Q: The target is the UPF0102 protein DRP83_02720 from Planctomycetota: MWPFGPSRRQSQTPAGKPSRVPPDGQLGPRGEKLACRYLRRAGMKILARNYRCPAGEADILALDRIGAEQVLVFVEVKTRSGRRYTEPESAVNAAKQRKLRGIANYYLAAHQARVLAVRFDVVAIVIPPGGKPDIRHIPGAFE

The starting antibody Fv, numbered sequentially along each chain, is: VH: QVQLVQSGAEVKKPGASVKVSCKAFGYTFTDHIIHWVRQAPGQGLEWVGWIFPGDGDTNYAQKFQGRVTMTRDTSISTAYMELSRLRSDDTAVYYCARSVGASLALDIWGQGTMVTVSS VL: DIQMTQSPSSVSASVGDRVTIACRASESVDKNLNWYQQRPGKAPQLLIYAASTLASGVPSRFSGSGSGTDFTLTINSLQPEDFATYYCQQTLNGPQTFGGGTKLEIK

Backbone model:
Amino acid sequence: MWPFGPSRRQSQTPAGKPSRVPPDGQLGPRGEKLACRYLRRAGMKILARNYRCPAGEADILALDRIGAEQVLVFVEVKTRSGRRYTEPESAVNAAKQRKLRGIANYYLAAHQARVLAVRFDVVAIVIPPGGKPDIRHIPGAFE
Amino acid sequence: QVQLVQSGAEVKKPGASVKVSCKAFGYTFTDHIIHWVRQAPGQGLEWVGWIFPGDGDTNYAQKFQGRVTMTRDTSISTAYMELSRLRSDDTAVYYCARSVGASLALDIWGQGTMVTVSS
Amino acid sequence: DIQMTQSPSSVSASVGDRVTIACRASESVDKNLNWYQQRPGKAPQLLIYAASTLASGVPSRFSGSGSGTDFTLTINSLQPEDFATYYCQQTLNGPQTFGGGTKLEIK
Repeated sequence: MWPFGPSRRQSQTPAGKPSRVPPDGQLGPRGEKLACRYLRRAGMKILARNYRCPAGEADILALDRIGAEQVLVFVEVKTRSGRRYTEPESAVNAAKQRKLRGIANYYLAAHQARVLAVRFDVVAIVIPPGGKPDIRHIPGAFE
Repeated sequence: QVQLVQSGAEVKKPGASVKVSCKAFGYTFTDHIIHWVRQAPGQGLEWVGWIFPGDGDTNYAQKFQGRVTMTRDTSISTAYMELSRLRSDDTAVYYCARSVGASLALDIWGQGTMVTVSS
Repeated sequence: DIQMTQSPSSVSASVGDRVTIACRASESVDKNLNWYQQRPGKAPQLLIYAASTLASGVPSRFSGSGSGTDFTLTINSLQPEDFATYYCQQTLNGPQTFGGGTKLEIK
């Protein structure tokens, strides 16, 4: 049951304990939550977050559906604070690409899902100070 | 089977408001963004904004910020766009459209609602 | 906002011709580009998404190509039902802007 109910209820730090508020620089987990919400709004189904296997870890696994086609999607989430981009948002280095392909091969074998087409997406998120997150989804960022 | 059906044509005076409805059939209304796109006579397509019916969140083009409100009623699978303080250059056909997939492709469009603003 | 420029604004062609329509983005949109067909008096219809993928039911005479800033819609062996206006749309983020359209007319 990956989602829980609306997050209107927030935990409070108990008296006498160190703060449990994550450091301000923890953009990764925040970015993953924003990406999942974005992907669901696009009509994609979230299969797993932080998928781990012997070949490595993938940020998000999802199914994408247009018409009758279902595509298994491995999503890399890239999160930055309010800065201008100096390189393409879709850039994923060659080592990470190889790792994600290995994770995909493992998943297809382990789940007997070799009939599914596979795609690798990037979700790039810029969170400006005091501003609304800018979310960019690049389907098929690499093969 | 999957379709979006919009409310009928409207004639309004400058300064009035208009509320256009868009009823969804044949799919889970709360799973897909509904976009609003307008087209003035003889002109191209202009994106107005979107609403996600699942949580009611919206995003408006800057040009319409402060004049447009998008809402929905999930019990009847209907989205609404209200545009206030109408002026003659708001005369257009207003379309609703569903987006699907990672490309946010607008795969199903409503038939359009003509809104005419004249004195 | 990302501005989308289509060229030409209109083109005249005969049935059976090959027609090419260009779309240019003011900054890279990667492959986040869709194409729509609008026949007179009708709502637009999706033709191509993700720059090059044909929508369900679209004839194979339509094709899309490009990435980044420069995109092309090609119609091979033009048919009478293809006389319409064609729009590109970027969907990378923010205002999801359309090109100005290309009207395809019968010669």

A: All structures and binding effects here are computed, and would need experiments to confirm them.

Q: Does mutating heavy-chain serine 103 to aspartate gain or lose affinity?

A: It loses a great deal of predicted affinity. Ser103, in CDR-H3, only grazes target Ile66, and the aspartate candidate cannot be placed reliably. A charge may be costly beside that hydrophobic side chain.

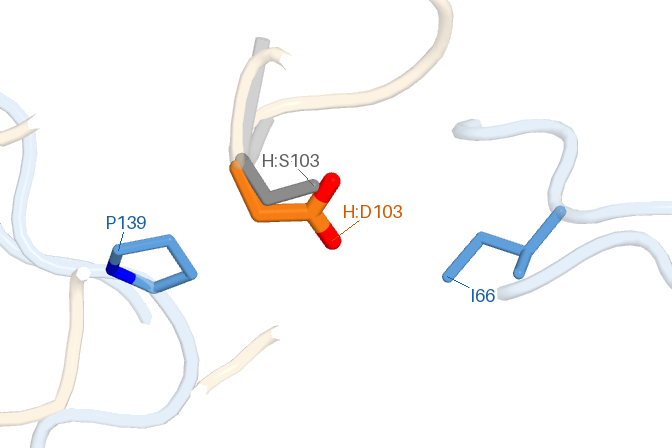
Heavy-chain serine 103 (gray) to aspartate (orange), with target Ile66 and Pro139 in blue. Throughout, dashed lines are the polar contacts of just the one model drawn; a bond that most other predictions lack is treated as absent in the text.

Q: Is heavy-chain glycine 101 to alanine harmful or helpful to the complex?

A: Harmful, by prediction. This CDR-H3 glycine forms a backbone-to-backbone hydrogen bond with target Ala42. With alanine the binding arrangement is uncertain; perhaps even a methyl group disturbs so close an approach.

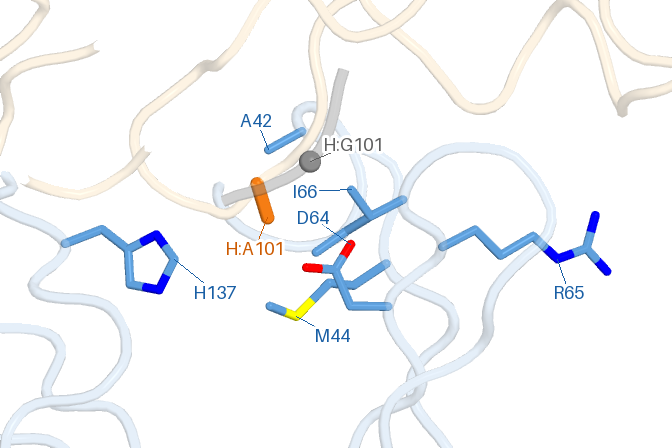
Heavy-chain glycine 101 to alanine, with target Ala42, Met44 and Asp64.

Q: Is light-chain leucine 92 to glutamine likely to strengthen binding?

A: No, it is predicted to weaken it. Leu92, in CDR-L3, rests against target Arg136, while the glutamine candidate has no dependable structure. Arginine has a greasy stem, which leucine may suit better than a polar amide does.

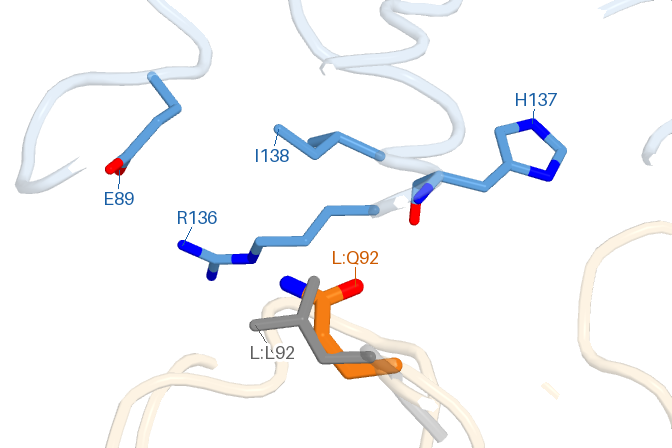
Light-chain leucine 92 to glutamine, with target Arg136, His137 and Ile138.

Q: Briefly: heavy-chain alanine 102 to leucine, and binding?

A: It severely impairs predicted binding. Ala102, in CDR-H3, hydrogen-bonds through its backbone to target Asp64 and nestles against target Pro139. No convincing complex emerges with leucine, which may be too large for the space.

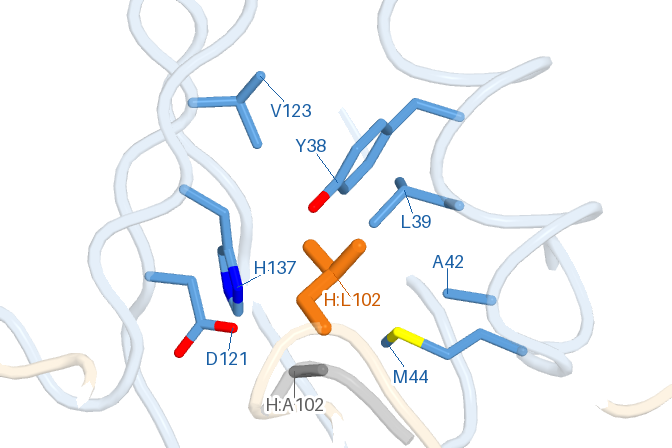
Heavy-chain alanine 102 to leucine, with target Tyr38, Ala42, Met44 and His137.

Q: Does heavy-chain isoleucine 33 to serine gain or lose affinity against the incumbent?

A: It gains substantially in computed affinity and becomes the incumbent. Ile33, in CDR-H1, leans on target Arg41, whereas serine hydrogen-bonds to that residue's backbone. The antibody shifts, and heavy-chain Phe52 now meets target Arg40. A small side chain with a hydroxyl plausibly allows a closer fit against this helix.

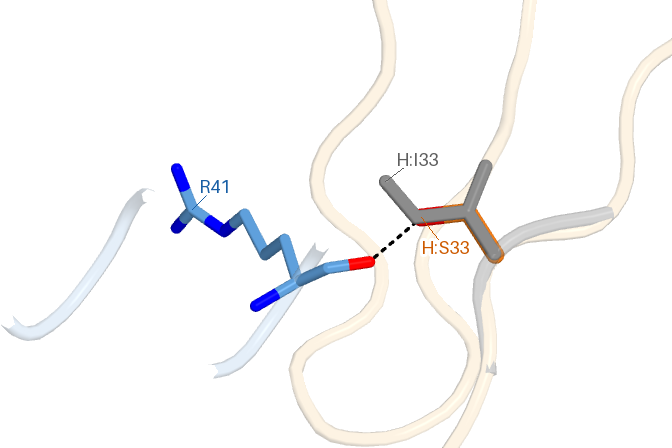
Heavy-chain isoleucine 33 to serine beside target Arg41, with the old binder laid onto the new pose.

Q: Does heavy-chain serine 33 to phenylalanine help or harm the complex?

A: It is predicted to harm it badly, so serine stays. Phenylalanine lacks the hydroxyl that bonds to the backbone of target Arg41, and the candidate's placement is unclear. Both isoleucine and phenylalanine trail serine, suggesting that this position suits something small and polar.

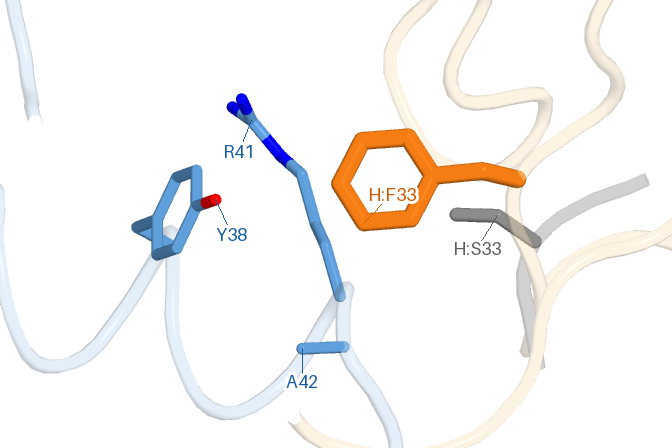
Heavy-chain serine 33 to phenylalanine, with target Tyr38, Arg41 and Ala42.

Q: Is heavy-chain alanine 102 to glutamine likely to tighten binding?

A: No, much weaker binding is expected. Alanine fits against target Asp64 and Pro139, but glutamine's contacts cannot be assigned with confidence. Since polar glutamine and nonpolar leucine both fare poorly, size looks like the problem.

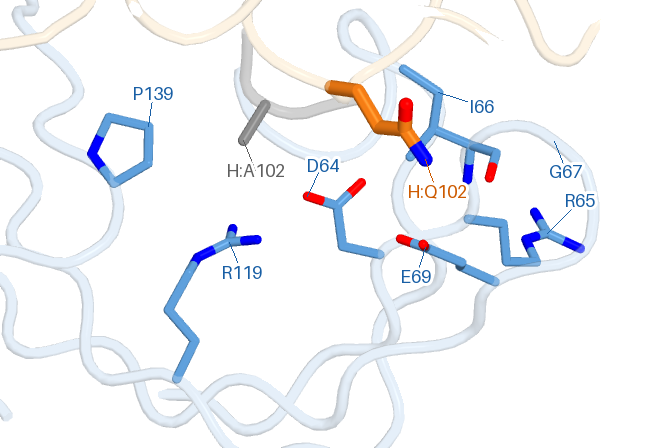
Heavy-chain alanine 102 to glutamine, laid onto the earlier pose, with target Asp64, Arg119 and Pro139.

Q: In short, what does light-chain asparagine 32 to alanine do to binding?

A: It impairs modelled binding. The amide of Asn32, in CDR-L1, hydrogen-bonds to the backbone of target His137. Alanine keeps no lasting contact with the target, and the missing bond probably accounts for the decline.

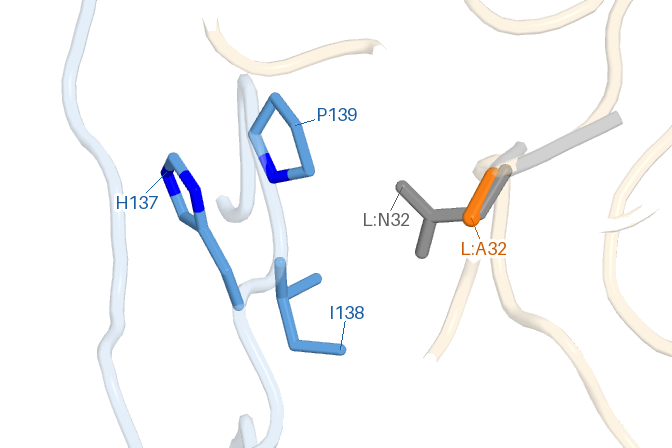
Light-chain asparagine 32 to alanine, with target His137, Ile138 and Pro139.

Q: Does affinity rise or fall with heavy-chain serine 103 to tyrosine?

A: Predicted affinity rises, and Tyr103 joins heavy-chain Ser33 in the incumbent. Where serine just brushes target Ile66, tyrosine lies against target Pro139. The antibody repositions, bringing heavy-chain Trp50 against target Tyr38 but losing the bond from light-chain Asn32 to target His137. Aromatic rings pair well with proline, which may explain why tyrosine helps where aspartate hurts.

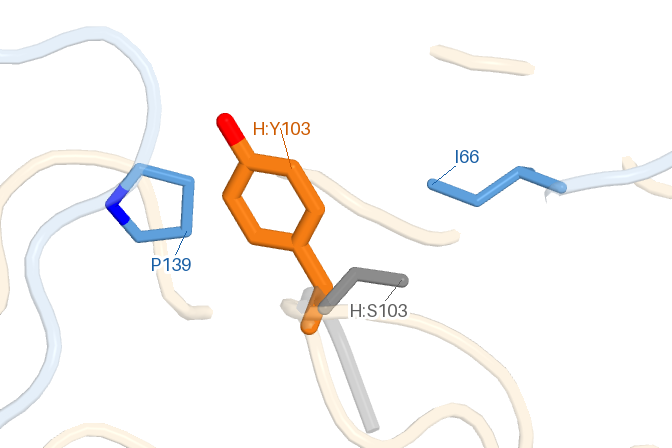
Heavy-chain serine 103 to tyrosine, with target Ile66 and Pro139.

Q: Is heavy-chain aspartate 57 to tryptophan harmful or helpful?

A: Very harmful, according to the prediction. In the incumbent, this CDR-H2 aspartate forms salt bridges with target Arg37 and Arg41. The tryptophan candidate has no trustworthy pose, but a bulky neutral ring presumably cannot replace that charge pairing.

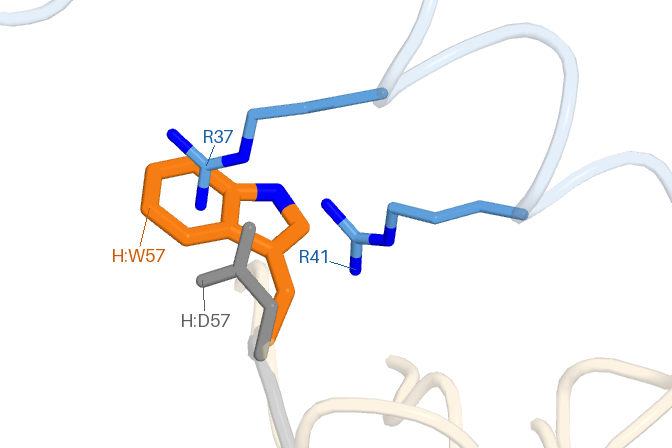
Heavy-chain aspartate 57 to tryptophan, laid onto the earlier pose, with target Arg37 and Arg41.

Q: Is light-chain glutamine 96 to phenylalanine likely to strengthen binding?

A: Yes, that is the prediction, and the mutation is carried forward. Gln96, in CDR-L3, has no persistent target contact, and phenylalanine only skims target Tyr38. Elsewhere, light-chain Asn32 recovers its bond to target His137, and light-chain Asn93 picks up hydrogen bonds to target Asp134 and the backbone of target Ile135. The ring's own contact explains little, so it may act by settling the neighboring loops.

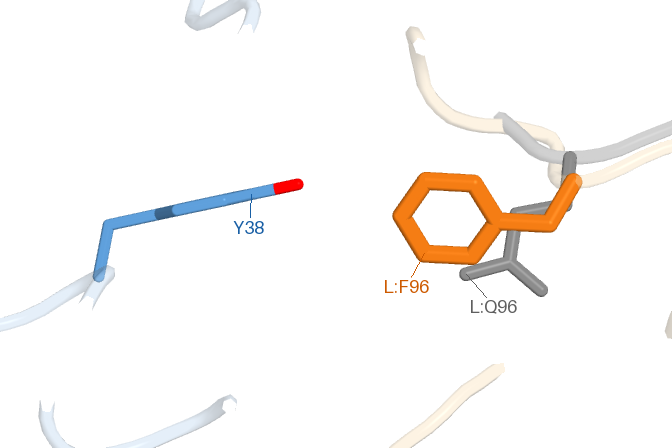
Light-chain glutamine 96 to phenylalanine, with target Tyr38.

Q: Briefly: light-chain leucine 92 to proline, and binding?

A: It impairs computed binding, so leucine stays. Leu92 now sits against target Arg136 and Ile138, whereas proline makes a backbone hydrogen bond to target Tyr38. Light-chain Asn93 gains a bond to the backbone of target His137. However, heavy-chain Trp50 leaves target Tyr38, light-chain Glu27 loses its salt bridge with target Arg136, and light-chain Asp30 parts from target Ile138. The new bonds apparently do not repay those losses.

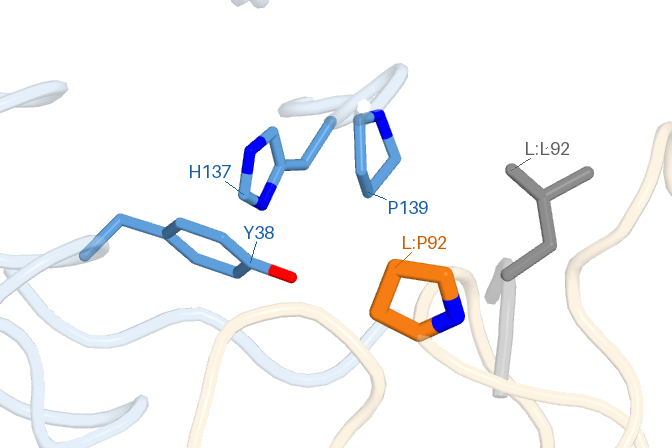
Light-chain leucine 92 to proline, with target Tyr38, His137 and Pro139 and the old binder laid onto the new pose.

Q: Does heavy-chain phenylalanine 52 to tyrosine gain or lose affinity?

A: Neither; predicted affinity is about the same, and the incumbent keeps phenylalanine. Either ring at this CDR-H2 position rests on target Arg40 and Arg41, so the hydroxyl seems to add little.

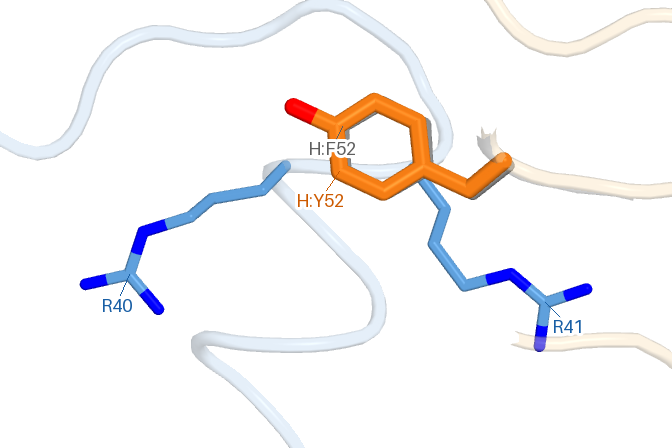
Heavy-chain phenylalanine 52 to tyrosine, with target Arg40 and Arg41.

Q: Is heavy-chain alanine 102 to isoleucine helpful or harmful?

A: Strongly harmful in the prediction. Alanine's contacts with target Asp64 and Pro139 give way to a poorly defined complex. As with leucine and glutamine, crowding is the likely cause.

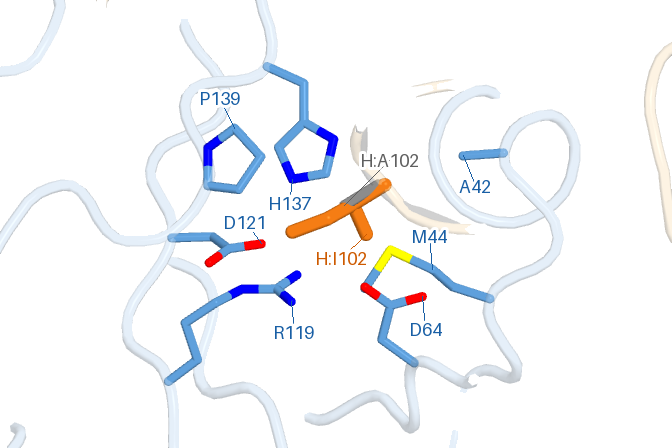
Heavy-chain alanine 102 to isoleucine, laid onto the earlier pose, with target Met44, Asp64 and Pro139.

Q: Which candidate is best overall?

A: The one combining heavy-chain isoleucine 33 to serine, heavy-chain serine 103 to tyrosine and light-chain glutamine 96 to phenylalanine. It is predicted to bind far better than the start.

Its sequence is: VH: QVQLVQSGAEVKKPGASVKVSCKAFGYTFTDHSIHWVRQAPGQGLEWVGWIFPGDGDTNYAQKFQGRVTMTRDTSISTAYMELSRLRSDDTAVYYCARSVGAYLALDIWGQGTMVTVSS VL: DIQMTQSPSSVSASVGDRVTIACRASESVDKNLNWYQQRPGKAPQLLIYAASTLASGVPSRFSGSGSGTDFTLTINSLQPEDFATYYCQQTLNGPFTFGGGTKLEIK

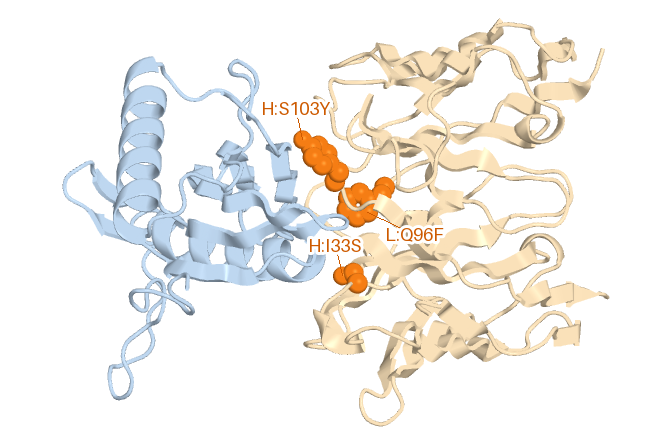
The whole final complex, with the target pale blue, the binder pale orange and the side chains that differ from the start as orange spheres.

Q: What does this target want from a binder?

A: Around target Arg40 and Arg41, the predictions favor a small hydrogen-bonding residue at heavy-chain 33, an aromatic ring at heavy-chain 52 and a negative charge at heavy-chain 57. In heavy-chain CDR-H3, they favor tiny Gly101 and Ala102, whose backbones reach target Ala42 and Asp64, followed by Tyr103 against target Pro139.

Along the target strand from Asp134 to Ile138, they favor hydrophobic leucine at light-chain 92 and a hydrogen-bonding amide at light-chain 32. Light-chain Asn93 also bonds to this strand, though no candidate tests it, and phenylalanine at light-chain 96 appears to support both asparagines.

The predictions argue against added bulk at heavy-chain 33, 101 or 102, aspartate at heavy-chain 103 and tryptophan in place of heavy-chain Asp57. They also disfavor trimming light-chain Asn32 to alanine, or trading light-chain Leu92 for glutamine or proline.